# A nanobody at the acidic loop of CML14

An aspartate in a glycine-rich, negatively charged loop was the landmark of this site on CML14, a probable calcium-binding protein from Byttnerioideae. A 120-residue nanobody was modelled against it. Every structure and binding effect described here was computed, and none was measured in a laboratory.

Target sequence: MSKSVCKPNVDKSCIRTTTKTKSLPILPTEEQWLSIFRRFDSDGDGLLSKQDIAYAFKALGVSPPNKQTFAALSHVDESGNRYIGQDKIGELVQYVMKRGYTIK

Starting nanobody: QVQLQESGGGLVQAGGSLRLSCAASGSTVSNKTMGWYRQAPGKQRELVAAISSRGRIVYANSVKGRFTISRDNAANTVYLQMNSLKPEDTAVYYCNVLERYSIDTYYNYWGQGTQVTVSS

Modelled complex:
Amino acid sequence: MSKSVCKPNVDKSCIRTTTKTKSLPILPTEEQWLSIFRRFDSDGDGLLSKQDIAYAFKALGVSPPNKQTFAALSHVDESGNRYIGQDKIGELVQYVMKRGYTIK
Amino acid sequence: QVQLQESGGGLVQAGGSLRLSCAASGSTVSNKTMGWYRQAPGKQRELVAAISSRGRIVYANSVKGRFTISRDNAANTVYLQMNSLKPEDTAVYYCNVLERYSIDTYYNYWGQGTQVTVSS
Repeated sequence: MSKSVCKPNVDKSCIRTTTKTKSLPILPTEEQWLSIFRRFDSDGDGLLSKQDIAYAFKALGVSPPNKQTFAALSHVDESGNRYIGQDKIGELVQYVMKRGYTIK
Repeated sequence: QVQLQESGGGLVQAGGSLRLSCAASGSTVSNKTMGWYRQAPGKQRELVAAISSRGRIVYANSVKGRFTISRDNAANTVYLQMNSLKPEDTAVYYCNVLERYSIDTYYNYWGQGTQVTVSS
């Protein structure tokens, strides 16, 4: 079984093959994004660090993960806490959904 | 199941200080994030401060530099030291404990609230 890859110069929505191939890139749902960020809460304390968010982006193939993490934090963490609490995780999810990141 | 009891609220003049306490019972909270939220009349409940079991801390921008959260795990208690109080700090303050039920599910426990009123 082989994997399809997006060809250079093709639409970012990717093209799938039909024979025993992996699923298409998809836009994660709100619930999937919530689950992803919660799973990368490394201490399980409900406070996502910059590193937690960067690892989530890296694992999802978001490039470059550190730059995208900085952009997301600049949008959501206006008070400069260096952590995103559960009260702000929904705002983080809305931000990434508007950016249209796909999972690989 | 955790039970939370706030204390230390009251009336204070602007520029004054108060210290809130929240004692947890029914289970230990030493491995859980604790925090304070507040709700003023006609407003939504908002985070004031939270502290993790490892000492990670977040503050709302409006209180940073004036309020200090701390915890005493032996007493199963979280504190909020509130200095340089302003009339806009007037609210009911709620203690909060965050518990992780599963890899992607959290539950909040809330106290009954304590009134803080700051007069000018």

Numbering ran sequentially along each chain, without an antibody scheme. The aspartate was the target's D45, which met the binder's T33, S52 and R56. Beside its loop lay a target helix bearing S35, R38 and R39, and a patch formed by L47, N81 and Y83.

All substitutions were in the binder. Each trial was built on and compared with the best design so far, called the reference.

## CDR3 and the acidic loop

Trial 1 combined L98Y and I103F in CDR3, for a predicted loss. Binder L98 had rested against target Q86, and I103 against target R39. The variant could not be placed reliably, so its new contacts were unknown. Aromatic rings may have fitted these spots less well than aliphatic side chains.

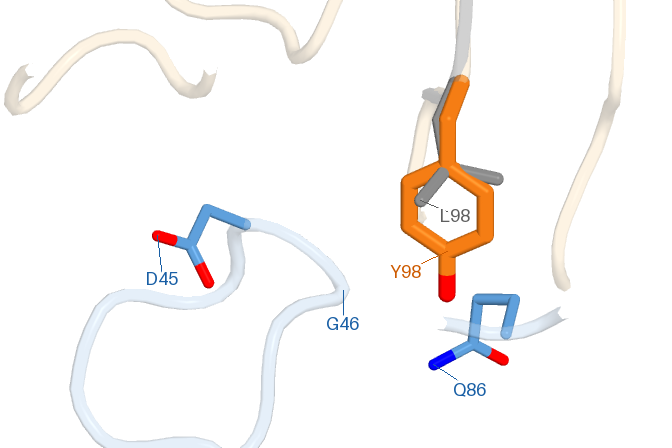
L98Y is overlaid on the reference pose near target D45, G46 and Q86, with the old side chain gray, the new one orange and target residues blue. In every panel, a dashed line is a polar contact in that particular model; a bond that most other predictions lack is treated as absent in the text.

Trial 2 paired T33I in CDR1 with R56Y in CDR2, and the predicted loss was large. Binder T33 had hydrogen-bonded to the backbone of target D45, while R56 formed salt bridges with D43 and D45 and lay against Y83. No dependable pose emerged. Isoleucine lacks a hydroxyl and tyrosine lacks a positive charge, so either could have weakened the hold on the acidic loop.

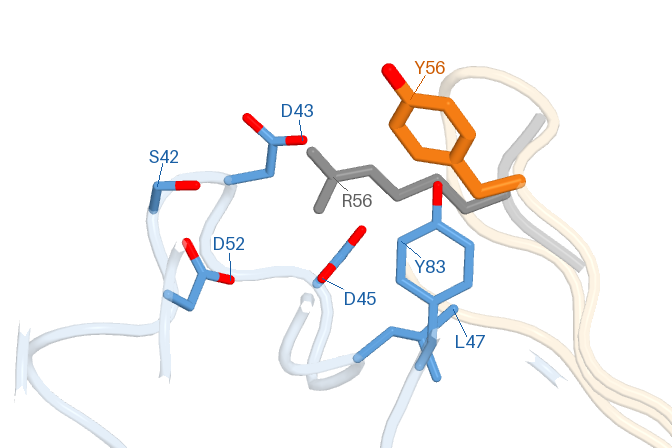
R56Y is overlaid on the reference pose near target D43, D45 and Y83.

In trial 3, Y59H, L98R and Y106E brought a large predicted loss. The ring of CDR3's Y106 had lain against target R38, G46 and Q86, with a hydrogen bond to D41. Glutamate would remove that broad surface and put negative charge near an aspartate. With the pose uncertain, blame could also have fallen on the new charge beside target Q86, or on replacing CDR2's Y59, whose backbone had bonded to target N81.

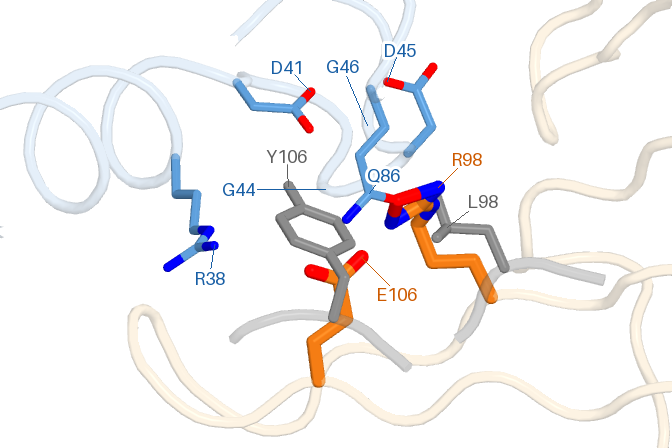
Y106E and L98R are shown near target R38, D41, G46 and Q86.

Trial 4 introduced R54F, Y59L and D104W, giving a large predicted loss. Binder R54 in CDR2 had formed a salt bridge with target D43, and D104 in CDR3 had hydrogen-bonded to target S35. Large hydrophobic rings may have suited these polar surroundings poorly, whereas leucine could in principle keep position 59's backbone bond. No trustworthy pose was available to check.

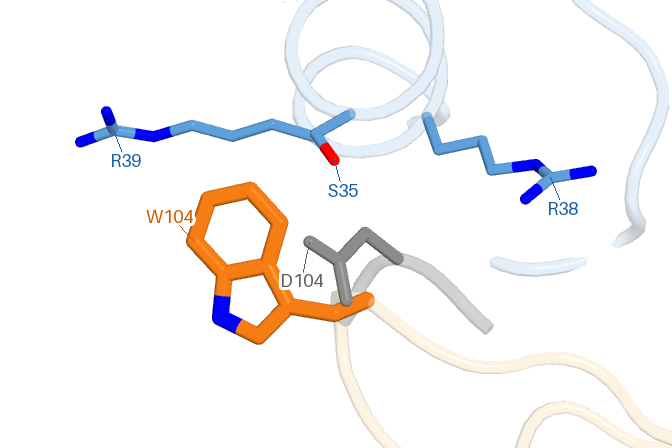
D104W is shown near target S35, R38 and R39.

G55L in CDR2 and Y107P in CDR3 made up trial 5, a large predicted loss. Neither original residue had steadily touched the target, and the variant's placement was unresolved, so contacts did not explain the result. Removing glycine or adding proline restricts the backbone, which might have distorted either loop.

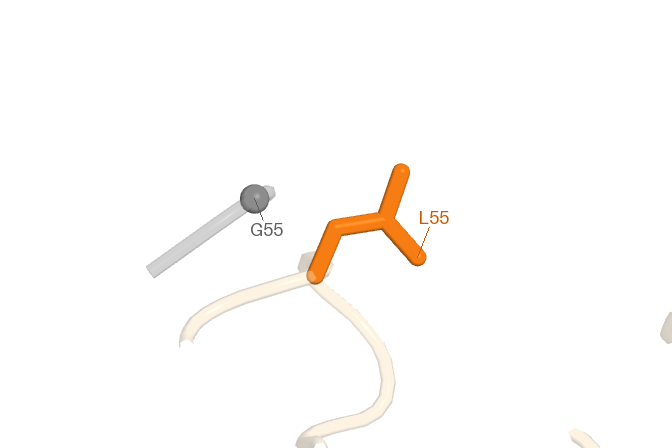
G55L is shown with no target residue close enough to draw.

Trial 6 tested S52V and R100I and came out as a large predicted loss. Binder S52 in CDR2 had sat against target D45. R100 in CDR3 had lain on target G44 and hydrogen-bonded to the backbones of R38 and D41. Branched hydrophobic side chains may have crowded this polar loop, though the modelling settled on no clear pose.

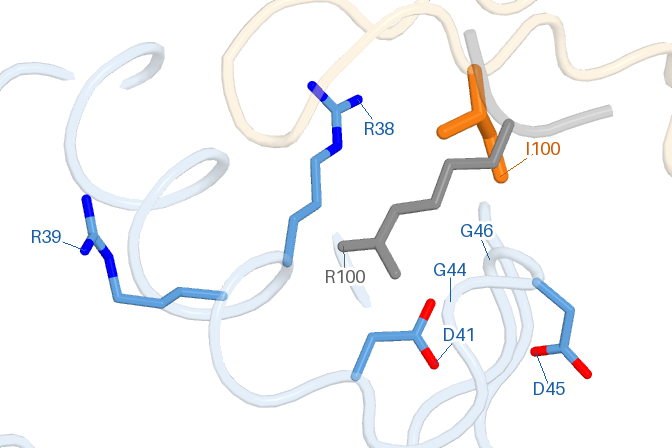
R100I is shown near target R38, D41, G44 and D45.

## CDR3 along the helix

For trial 7, R100K and I103D gave a predicted loss. Lysine retained the charge of the binder's R100 but changed the shape presented to target G44 and the nearby backbone. Aspartate might have been expected to pair with target R39, which I103 had touched, but no reliable pose supported that. Complementary charges alone did not ensure a fit.

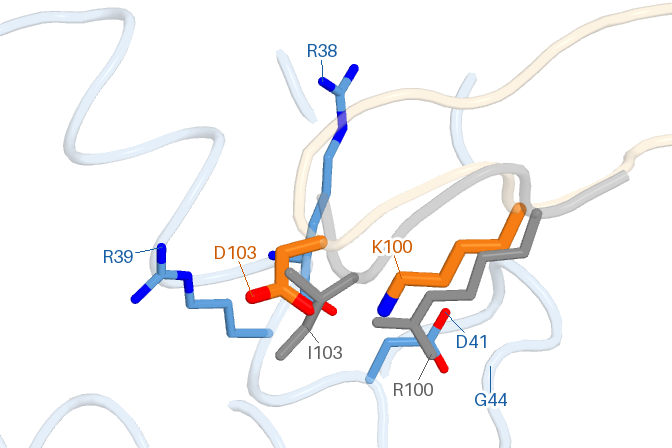
R100K and I103D are overlaid on the reference pose near target R38, R39, D41 and G44.

Trial 8, with R56S, I103Y and D104S, produced a large predicted loss. Serine at binder position 56 could not reproduce the salt bridges to target D43 and D45, a plausible cause. The CDR3 substitutions also altered the residues facing target R39 and S35, and the uncertain pose left their share unknown.

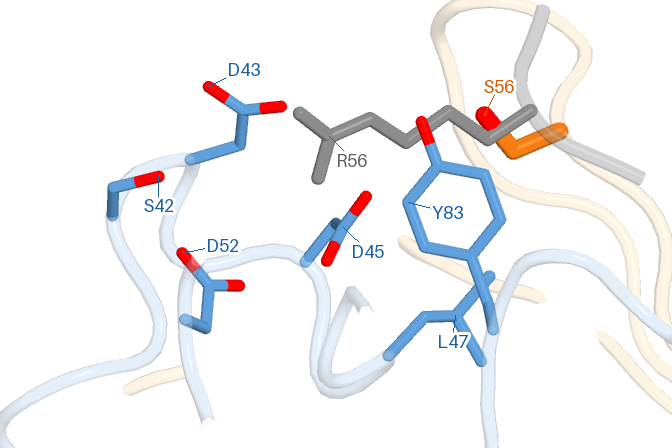
R56S is shown near target D43, D45, L47 and Y83.

S52Y, I103Q and Y106L followed in trial 9, with a large predicted loss. Tyrosine at binder position 52 may have been too bulky beside target D45. Leucine at 106 could not make the hydrogen bond to target D41, and glutamine made the contact facing target R39 more polar. These remained inferences, since the variant found no convincing placement.

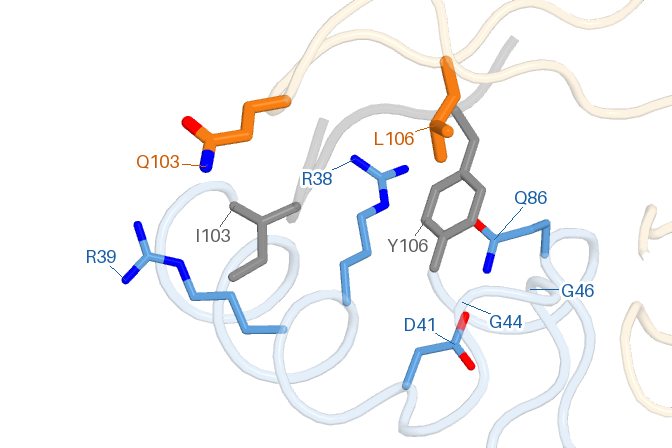
Y106L and I103Q are overlaid on the reference pose near target R38, R39, D41 and Q86.

Trial 10 made L98F and I103V, and a predicted loss resulted. Both binder positions stayed hydrophobic, but the side chain facing target Q86 grew while the one facing R39 shrank. The pose was again unreliable. Together with trial 1, this suggested that shape mattered here, without showing which position was responsible.

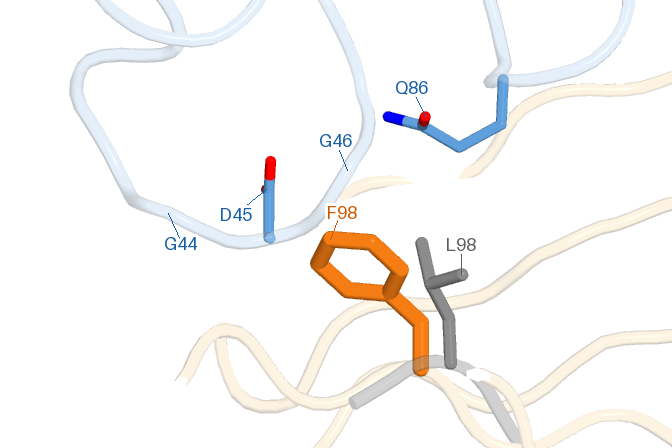
L98F is shown near target G44, D45, G46 and Q86.

## CDR2 and the patch around target Y83

Trial 11 combined R54N, R56K and V58I in CDR2, for a predicted gain. Binder N54 gave up the salt bridge to target D43 and only grazed D43 and D45. K56 kept the salt bridges to those aspartates and the contact with Y83, and now also reached target L47. I58 met target L47, N81 and Y83 as valine had, perhaps filling the patch better with its extra carbon.

No single substitution could be credited, but a charge at position 54 was dispensable in this combination. All three were carried into the new reference.

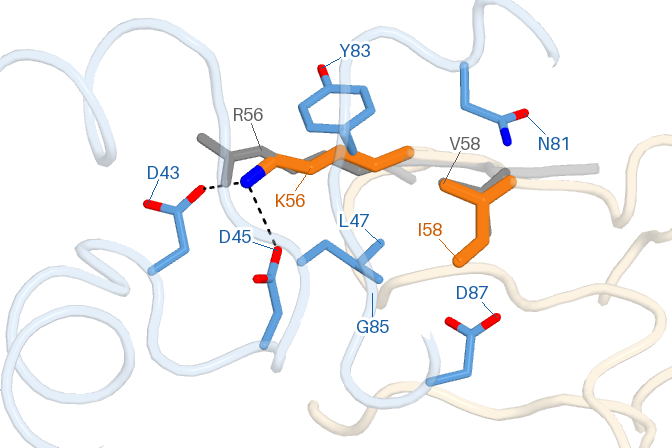
R56K and V58I are shown near target D43, D45, L47, N81 and Y83.

In trial 12, I58V, R100K and Y106H led to a large predicted loss. Valine reduced the binder's bulk against target L47, N81 and Y83, and lysine altered the side chain over G44. Histidine's smaller ring may have failed to span target R38, G46 and Q86 while reaching D41. No credible pose confirmed this, and because valine had served in the starting design, the CDR3 changes seemed likelier causes.

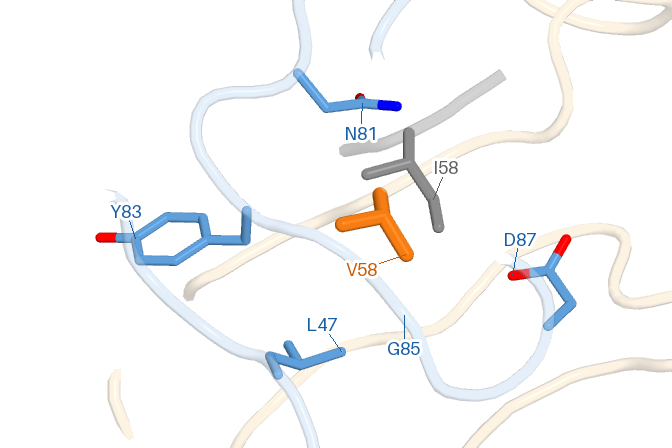
I58V is shown near target L47, N81 and Y83.

Trial 13 brought together Y59S, S102G and Y107R and yielded a predicted gain. Binder S59 made the same backbone hydrogen bonds to target S79 and N81 that Y59 had made in the reference, so these did not require the ring. CDR3 positions 102 and 107 had no steady target contact before or after. The contacts therefore left the gain unexplained, although glycine may have let CDR3 bend more comfortably. This variant became the reference.

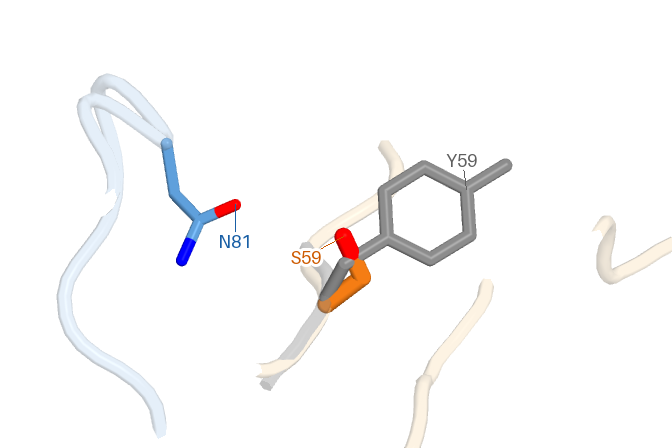
Y59S is shown near target N81.

I57Y, I58R and R100Y, in trial 14, amounted to a large predicted loss. Binder I57 in CDR2 had only brushed target N81 and Y83, whereas I58 had nestled against them and L47. Arginine would bring a charge into that partly hydrophobic patch, and tyrosine at 100 might have crowded target G44. The complex was too uncertain to distinguish these possibilities.

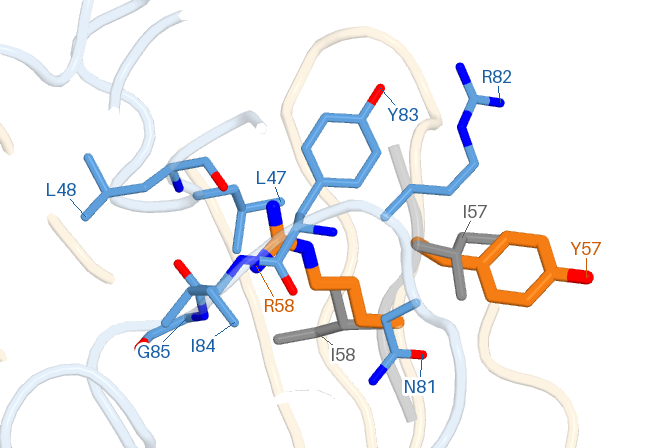
I58R and I57Y are overlaid on the reference pose near target L47, N81 and Y83.

## Around target G44 and D45

Trial 15 tested R100A and Y101V in CDR3, and the outcome was a predicted gain. Binder A100 still lay on target G44 but lacked arginine's hydrogen bonds to the R38 and D41 backbones. V101 lightly touched target R38, where tyrosine had made no steady contact, and binder G102 gained a backbone hydrogen bond to R38.

Elsewhere, binder D104 stopped resting on target S35. In the framework, N61 shifted from target S79 to E78, and K64 gained contact with G80. Smaller side chains may have let CDR3 settle differently against the helix, which would fit the losses in variants carrying isoleucine, lysine or tyrosine at 100. Alanine was never tested alone, however, and both substitutions entered the reference.

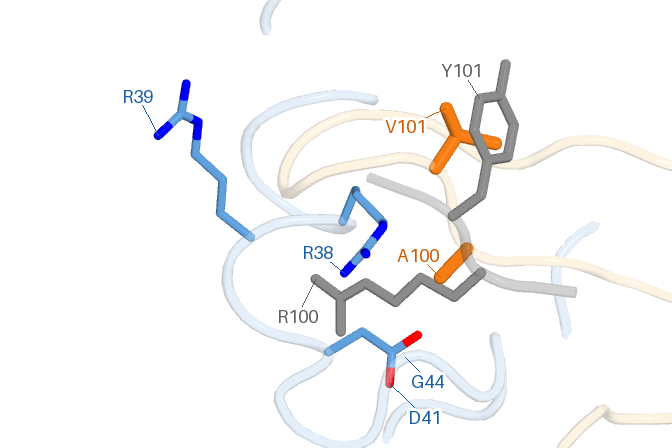
R100A and Y101V are shown near target R38, R39, D41 and G44.

With T33Y, K56I and Y106A, trial 16 registered a large predicted loss. Isoleucine could not keep the binder's salt bridges to target D43 and D45. Alanine removed the ring lying on target R38, G46 and Q86, and tyrosine at 33 was probably too long to preserve the bond to D45's backbone. Any of these might explain why no pose was well supported.

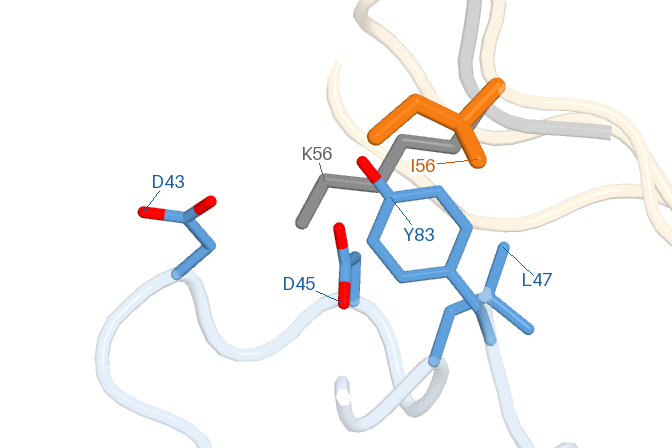
K56I is overlaid on the reference pose near target D43, D45, L47 and Y83.

Trial 17 paired T33D with I103V, for a large predicted loss. The binder adopted a different pose. In place of threonine's bond to the target D45 backbone, D33 lay against target Y55 and formed a salt bridge with K58. Binder V103 had no steady contact, where isoleucine had skimmed target R38 and R39. Repulsion between D33 and the acidic loop may have disfavored the original pose, and the new salt bridge evidently did not compensate.

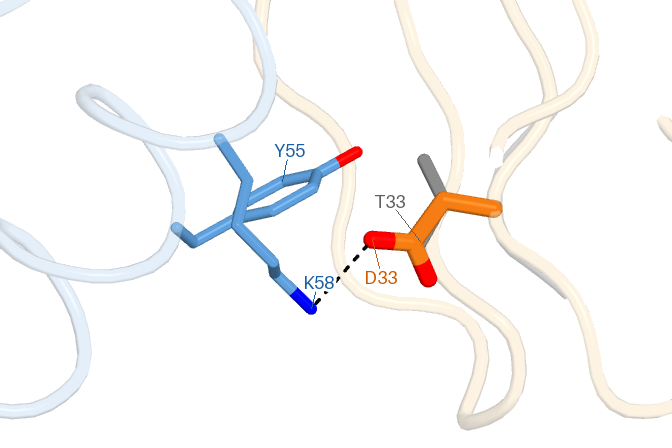
T33D is shown near target Y55 and K58, with the reference binder laid onto the new pose.

## The whole interface

The best design came from trial 15 and carried R54N, R56K, V58I, Y59S, R100A, Y101V, S102G and Y107R. It represented a large predicted gain over the start, with moderate confidence in its modelled interface.

Final nanobody: QVQLQESGGGLVQAGGSLRLSCAASGSTVSNKTMGWYRQAPGKQRELVAAISSNGKIISANSVKGRFTISRDNAANTVYLQMNSLKPEDTAVYYCNVLEAVGIDTYRNYWGQGTQVTVSS

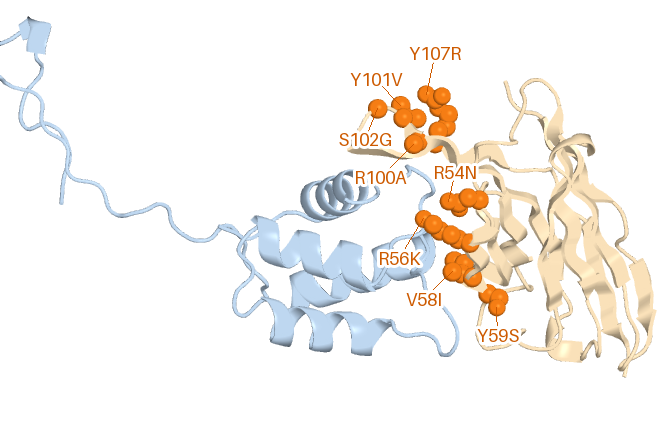
The final complex is shown with the target pale blue, the binder pale orange and side chains that differ from the start as orange spheres.

Because substitutions always came in groups, preferences at individual positions remained inferences. At the target's acidic loop, the predictions favored a positive side chain at binder position 56, reaching D43 and D45, with small hydroxyl-bearing residues at 33 and 52. They also favored a branched hydrophobic residue at 58 against target L47, N81 and Y83. Position 59 bonded through its backbone and accepted serine, while the binder's framework added support through L47 on target D87, and N61 and K64 along the loop from E78 to N81.

In CDR3, the predictions favored keeping Y106 across target R38, G46 and Q86, with its hydrogen bond to D41. They favored a compact stretch of A100, V101 and G102, with alanine on target G44 and the backbones of binder G102 and T105 bonding to R38. They weighed against removing the charge at 56 or the tyrosine at 106, putting bulky or acidic groups beside target D45, placing a charge at 58 or a ring at 98, and stiffening the binder's loops.